# Nanobody mutations against a DUF6933 domain-containing protein

The target is a DUF6933 domain-containing protein from Gimesia panareensis.

Target sequence: MIFRLTHKLNQKLKTGSLDHLALDQNPFADWSCRLFSADRRQYILLSNTCSLYSCVMPGKGNPDAETFVENALDCLRDFTANDAHQWAFRNFIDPDRETVHFSKALNRSVTTSMNQLVECAQDLLIDNRLPPHEVGYRLNEHLLSCIAATKSDGYGTPRDAFQRMVDAKQVELET

Starting nanobody, numbered sequentially: DVQLVESGGGLVQPGGSLRLSCAASESTLEDSTIAWYRQGPGEQRELVAVILAIGLALYADSVKGRFTISRDNAKNMVYLLMSNLRPEDTAVYYCNRKNSDPWGQGTQVTVSS

The two are predicted to dock like this:
Amino acid sequence: MIFRLTHKLNQKLKTGSLDHLALDQNPFADWSCRLFSADRRQYILLSNTCSLYSCVMPGKGNPDAETFVENALDCLRDFTANDAHQWAFRNFIDPDRETVHFSKALNRSVTTSMNQLVECAQDLLIDNRLPPHEVGYRLNEHLLSCIAATKSDGYGTPRDAFQRMVDAKQVELET
Amino acid sequence: DVQLVESGGGLVQPGGSLRLSCAASESTLEDSTIAWYRQGPGEQRELVAVILAIGLALYADSVKGRFTISRDNAKNMVYLLMSNLRPEDTAVYYCNRKNSDPWGQGTQVTVSS
Repeated sequence: MIFRLTHKLNQKLKTGSLDHLALDQNPFADWSCRLFSADRRQYILLSNTCSLYSCVMPGKGNPDAETFVENALDCLRDFTANDAHQWAFRNFIDPDRETVHFSKALNRSVTTSMNQLVECAQDLLIDNRLPPHEVGYRLNEHLLSCIAATKSDGYGTPRDAFQRMVDAKQVELET
Repeated sequence: DVQLVESGGGLVQPGGSLRLSCAASESTLEDSTIAWYRQGPGEQRELVAVILAIGLALYADSVKGRFTISRDNAKNMVYLLMSNLRPEDTAVYYCNRKNSDPWGQGTQVTVSS
């Protein structure tokens, strides 16, 4: 399992020097993480690197890497359970918790995409006054509305991309 | 600030297809979120599609299932493939970086019998 950390998040978690790891062979076990602020509160964005399927957790209560991994996995368990993806968590995310690596961002394309997600998350937390546990559902299903400041919902969302990963894995297991 | 250049527009019959291109000559598109917009006669400019730097594509409901946005980083290009075109798709189409730069001239798409 790979958690990809920004410089600021790594300073908070104190993991030391970060390597640049290739994408995890299990795409469910690769999560890009971003520390950000909204209204003087710290949050952490957790995004699946392949799909941008995301949840937001409080930044407070993450003093080190071990505590962060526990909190992140608890957040992912609860979030996926409430989004009808408990099967994916139990079978493809949770089992990989036994071996955790910390890494730099996969590439600049992921970093740029994560910056966009953070801007959207900040708007949802500040302007829409969403609680952090609701932000991920909005990002995953309504990202176009957030990016474009439009009332129109779209197609090709992070939730759709994550669902395609789940569907592809089910086909693979049947063969 | 770099202006993007739109091309590939034209006159097409209803149900037809066109591929629009978005190019930058002096900068890379690889690390950018690129959006396609359109503006019909007397209408406000509306978002049509977005492609994130990672390649995730997002679409407005009005074009769902008919349009495909893609990027080719090797060619420094973004494309909008428009299929099953309708008269209401008639507009000038623009590509732009999110939160950026002056609009280009656009490319005219006309869907008419």

All structures here are modeled, and every effect on binding is a prediction drawn from them.

## Step 1: I54→V

I54→V is expected to leave binding about as it is. In CDR2, I54 rests against target L52, V110 and S113 and forms a backbone hydrogen bond to S113. Valine, shorter but also β-branched, preserves all of this and adds target S109. The starting design remains the reference.

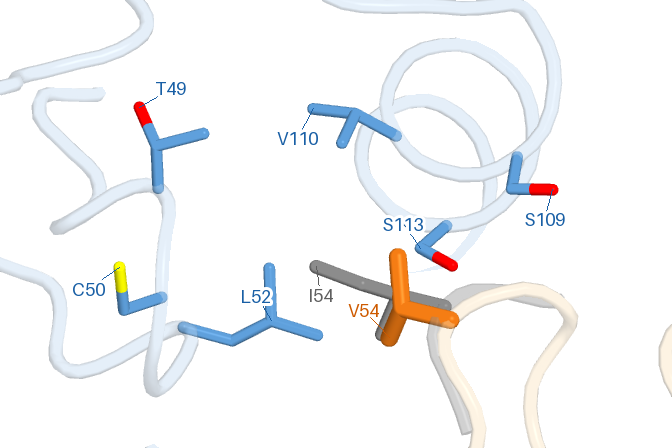
I54→V near target L52, V110 and S113, with the old side chain gray, the new one orange and target residues blue. The close-ups each come from a single predicted structure, whose polar contacts are dashed; the discussion ignores those that don't recur across predictions.

## Step 2: I54→Y

In the I54→Y variant, predicted recognition of the target is far poorer, and no reliable binding mode emerges. The space between the target's L52 strand and the helix carrying V110 and S113 is probably too tight for an aromatic ring. I54 stays.

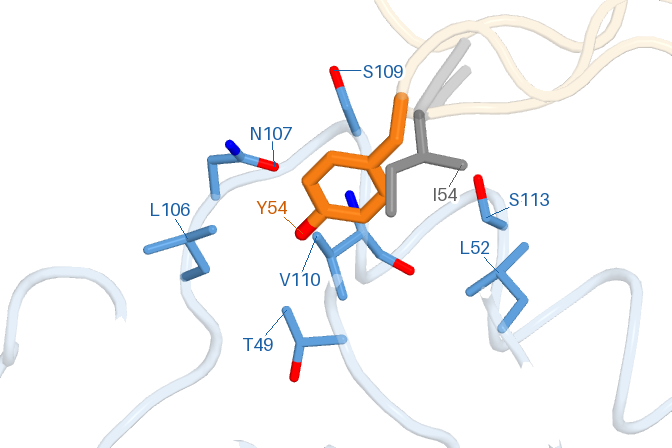
I54→Y laid onto the earlier pose, near target L52, V110 and S113.

## Step 3: I54→L

The modeled affinity of the I54→L variant comes out far behind the reference, again without a dependable complex. Leucine matches isoleucine in size but branches farther from the backbone. Since valine is tolerated, this site appears to select for shape as well as hydrophobicity. I54 stays.

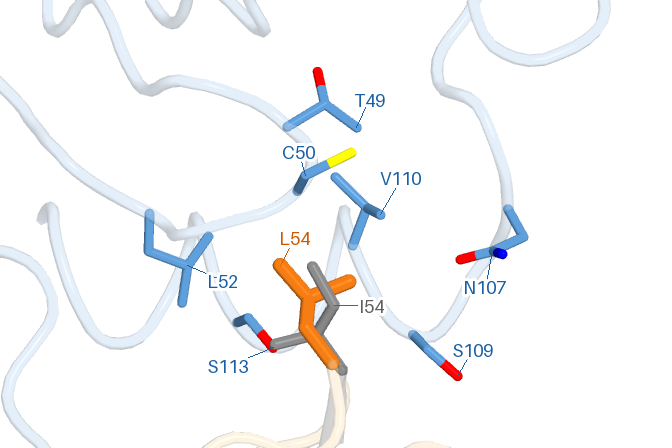
I54→L overlaid on the earlier pose, beside target L52, V110 and S113.

## Step 4: K98→V

For K98→V, predicted binding is higher. In CDR3, K98 lies against target Q116 and I147, while valine keeps only I147. The gain plausibly comes from setting a small nonpolar group beside I147 in place of a flexible, charged one that is costly to shield from water. This variant becomes the reference.

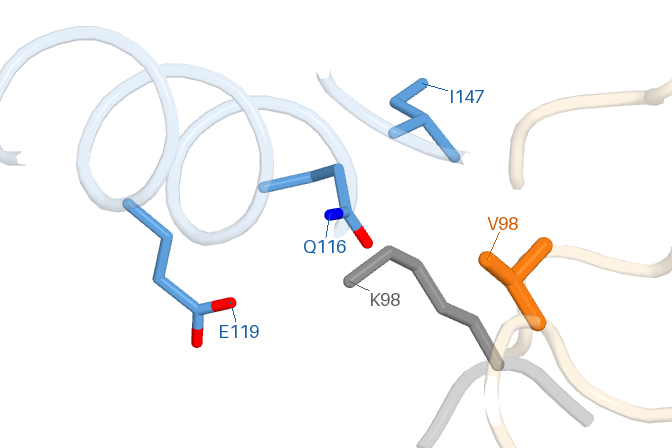
K98→V with target Q116, E119 and I147.

## Step 5: L52→E / A53→L

The L52→E / A53→L variant is predicted to perform far worse than the reference and cannot be placed reliably. In CDR2, the binder's L52 only grazes target L52, S113, L143 and I147, while A53 sits against S109 and T112. A charge in mostly nonpolar surroundings or extra bulk against the helix could be responsible. Both mutations are dropped.

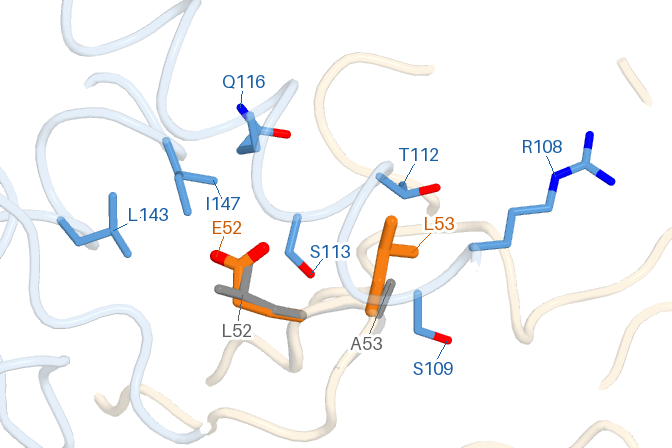
L52→E / A53→L on the earlier pose, with target S109, T112, S113 and I147.

## Step 6: L56→I / V98→A

With L56→I / V98→A, the binder is predicted to hold the target far less firmly, and its placement is uncertain. In the reference, L56 in CDR2 touches target P158 and V98 touches I147. Shifting one branch point and trimming the other side chain may loosen both nonpolar contacts, though the effects cannot be separated. Neither is kept.

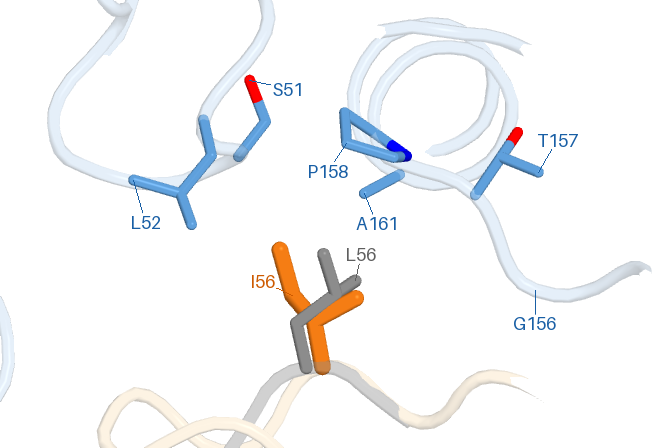
L56→I near target L52, T157 and P158.

## Step 7: A53→W

A53→W is expected to weaken binding sharply, with no trustworthy complex. Alanine's methyl group lies directly against target S109 and T112, so the helix likely leaves no room for an indole. Crowding would also fit the result with leucine in step 5. A53 stays.

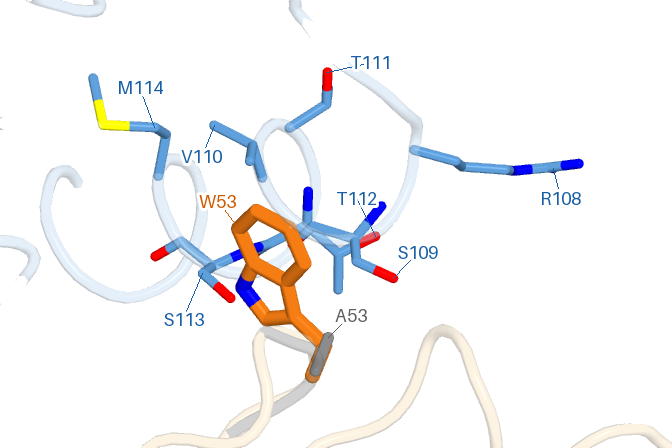
A53→W superposed on the earlier pose, beside target S109, T112 and S113.

## Step 8: D31→W / N99→L

In the D31→W / N99→L variant, modeled recognition is far poorer and the binding mode is unresolved. D31 in CDR1 forms a salt bridge with target R108, and N99 in CDR3 hydrogen-bonds to the backbone of target I147. The new side chains cannot reproduce these interactions, and either loss may matter. The reference is unchanged.

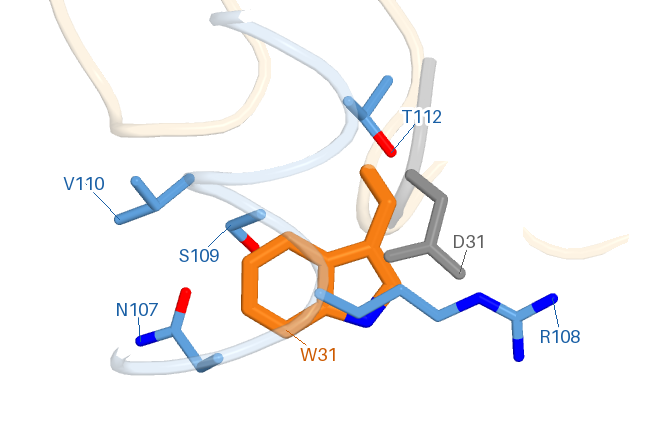
D31→W placed on the earlier pose, near target R108 and T112.

## Step 9: V50→L / I54→S

The predicted affinity of the V50→L / I54→S variant comes out behind the reference. In CDR2, L50 keeps valine's contact with target L144 and adds I147. S54 retains target V110 and the backbone bond to S113, but loses its fit against L52, S109 and S113.

Nearby, the binder's framework L47 trades target L144 and A148 for Y155, its L56 trades P158 for target L52, and its Y59 gains a backbone bond with G156. These gains apparently fail to offset the lost nonpolar contact. Both mutations are dropped.

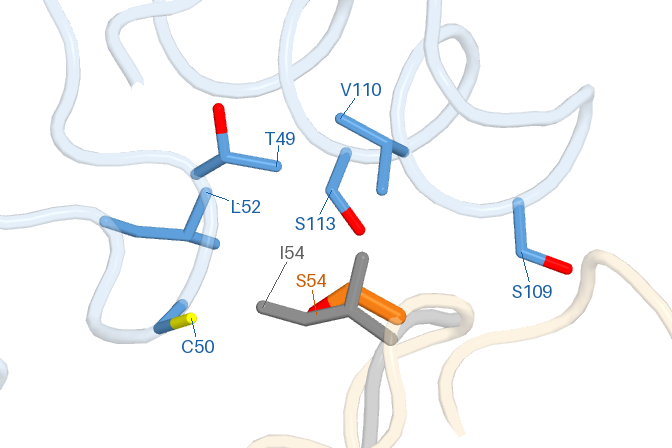
I54→S with target L52, S109, V110 and S113.

## Step 10: I54→V / L56→F

For I54→V / L56→F, computed binding is higher. L56 touches only target P158, whereas F56 spreads across target L52, G156, T157, P158 and A161. V54 gives up target L52 but keeps its hold on the helix. In the framework, L47 gains target T150 and D61 gains a backbone hydrogen bond to S152.

Valine alone was neutral in step 1, which points to the ring's broader coverage, although F56 is not tested alone. The pair enters the reference.

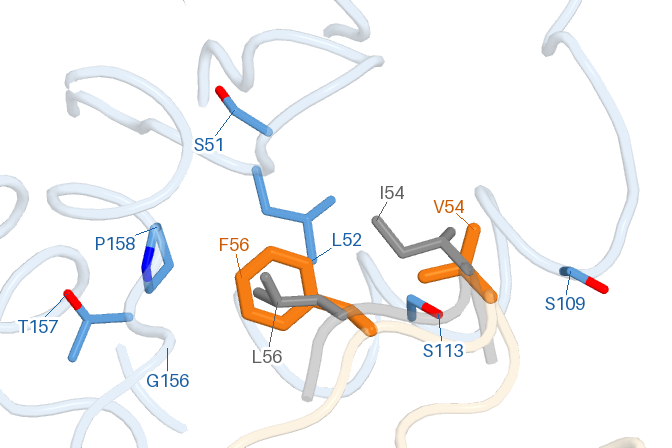
I54→V / L56→F among target L52, S113, G156, T157 and P158.

## Step 11: L58→N / N99→F

The L58→N / N99→F variant is predicted to fare far worse than the reference, with no credible placement. L58 in CDR2 covers target L143 and L144, a greasy surface poorly suited to asparagine. N99 only skims target I147 in this reference, and a ring may not fit there. Neither mutation is kept.

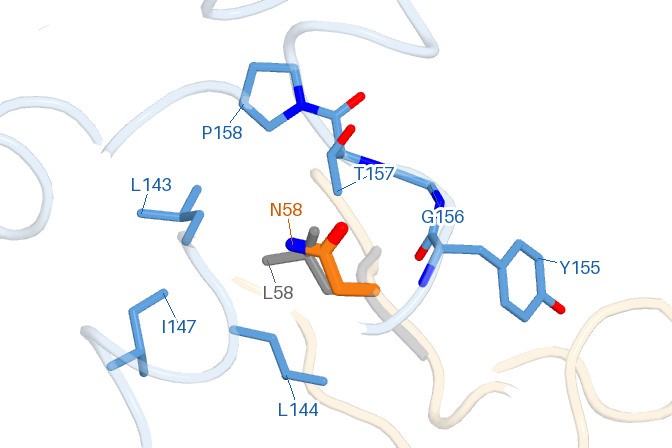
L58→N laid over the earlier pose, near target L143 and L144.

## Step 12: E30→I / L58→G

With E30→I / L58→G, the binder is expected to hold the target far less firmly. In CDR1, the E30 salt bridge to target R108 gives way to a backbone hydrogen bond to S109. G58 leaves target L143 and merely brushes L144 and G154.

The binder's L52 picks up target L144 and I147, and V54 regains target L52. However, L47 loses L144, and the backbone bonds from V54 to S113 and D61 to S152 disappear. Removing both a charge pair and a hydrophobic anchor seems to unsettle the interface. The reference stands.

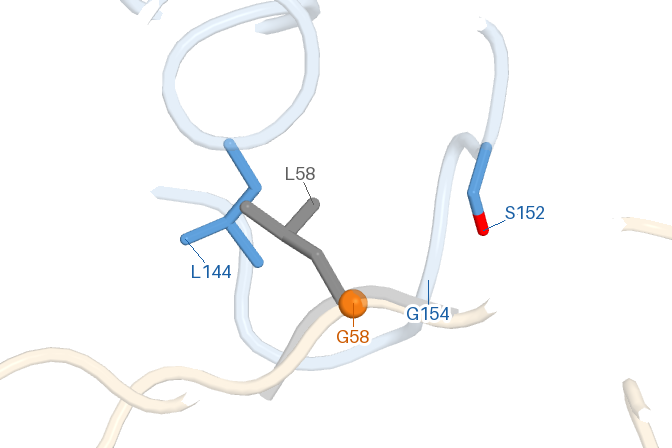
L58→G with the old binder laid onto the new pose, near target L144, S152 and G154.

## Step 13: E30→F / T33→H

E30→F / T33→H is expected to weaken binding greatly, leaving no reliable pose. Phenylalanine removes the E30 salt bridge with target R108. T33, also in CDR1, makes only slight contact with target Q116 and I147, where histidine may be too bulky. Both are dropped.

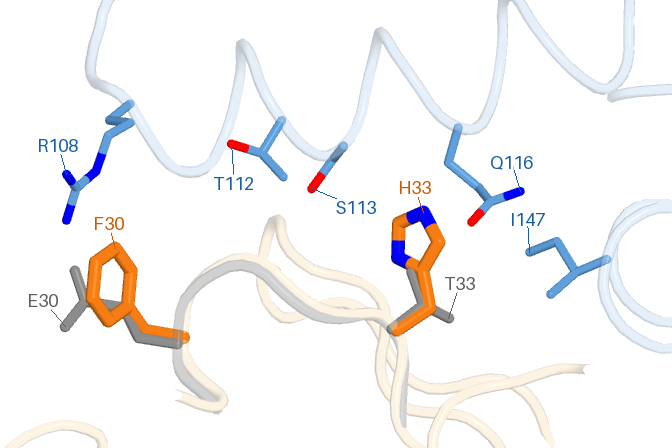
E30→F / T33→H on the earlier pose, with target R108, Q116 and I147.

## Step 14: A53→P / A57→P

In the A53→P / A57→P variant, predicted recognition is better. Position 53 shifts from target S109 and T112 to T112 and S113, while position 57 still only grazes G156. D61 gains a hydrogen bond to target S152, and N99 recovers its bond to the I147 backbone. The compact prolines may stiffen CDR2 in a suitable shape, but neither can be credited alone. This variant becomes the reference.

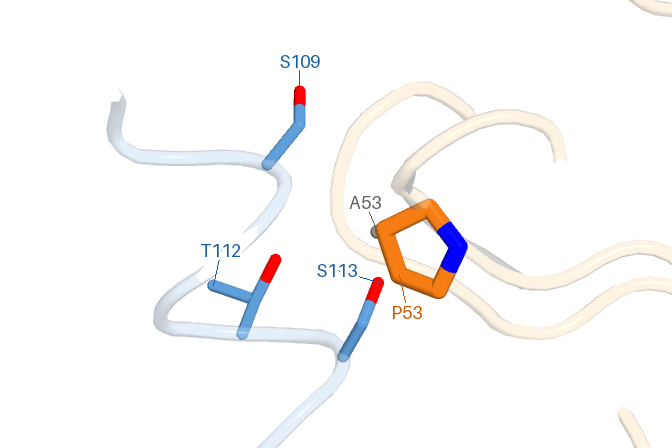
A53→P against target S109, T112 and S113.

## Step 15: L52→M

The computed affinity of the L52→M variant comes out about even with the reference. The binder's leucine contacts target S113, and methionine also reaches target L52, Q116 and I147, while P53 loses S113. That loss and methionine's flexibility may cancel the extra reach. Leucine stays.

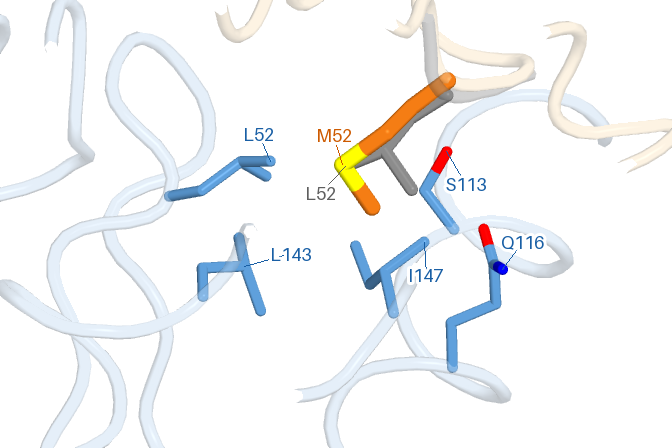
Binder L52→M with target L52, S113, Q116 and I147.

## Step 16: L52→V / Y59→F

For L52→V / Y59→F, predicted binding is much lower. V52 recedes to glancing contact with target L52, S113 and I147. In CDR2, F59 keeps tyrosine's backbone pairing and side-chain contact with target Y155. V54 gains target L52, and D61 loses a hydrogen bond to S152. These modest shifts do not fully explain the drop. Neither mutation is kept.

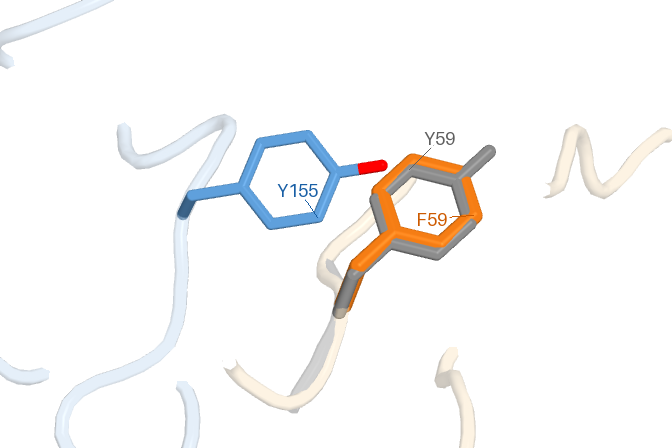
Y59→F beside target Y155.

## Step 17: D31→A / L52→I

The D31→A / L52→I variant is predicted to perform far worse than the reference. A31 loses the salt bridge with target R108 and only skims T112, while I52 swaps target S113 for target L52. The missing charge could be responsible, as could β-branching at 52, which step 16 also introduces. Both are dropped.

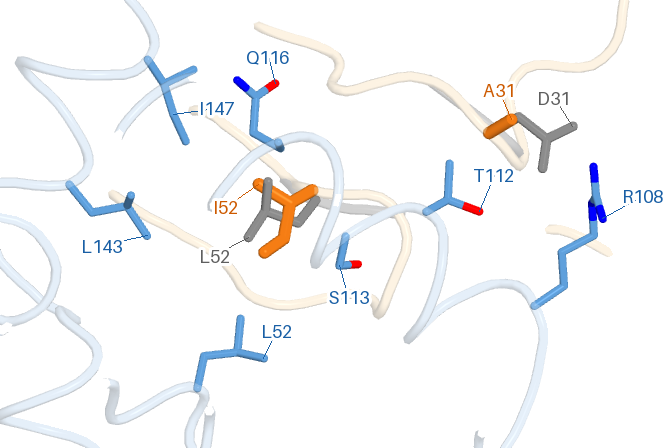
D31→A / L52→I with target L52, R108, T112 and S113.

## The final design

The best design is the one from step 14, carrying A53→P / I54→V / L56→F / A57→P / K98→V. It is predicted to bind far better than the start, with a confidently modeled interface.

Final sequence: DVQLVESGGGLVQPGGSLRLSCAASESTLEDSTIAWYRQGPGEQRELVAVILPVGFPLYADSVKGRFTISRDNAKNMVYLLMSNLRPEDTAVYYCNRVNSDPWGQGTQVTVSS

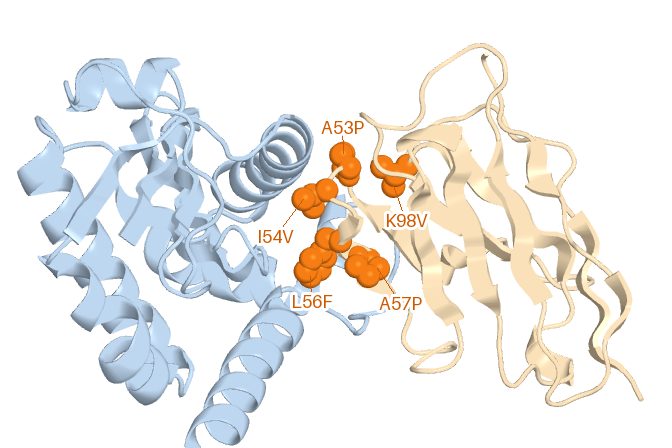
The final complex, with the target pale blue, the binder pale orange and side chains that differ from the start as orange spheres.

## What this target wants

The predictions favor an interface centered on CDR2. Against the target's S109–S113 helix, they prefer compact residues: alanine or proline at binder position 53, and β-branched valine or isoleucine at 54. The best design pairs P53 with P57 and lays F56 over target L52 and the surface around P158. Leucine or methionine suits binder position 52.

Nonpolar binder residues L47, V50, L58 and V98 cover the target's L143–A148 patch, with valine favored over lysine at 98. Binder Y59, D61 and K64 hold the S152–Y155 loop. Acidic CDR1 residues face target R108, while binder T33 and N99 hydrogen-bond to target Q116 and the I147 backbone.

The predictions disfavor tryptophan at binder position 53 and leucine or tyrosine at 54. On weaker evidence from paired mutations, they also argue against removing the acids at 30 and 31, placing charged or β-branched residues at 52, making 58 tiny or polar, and making 99 hydrophobic.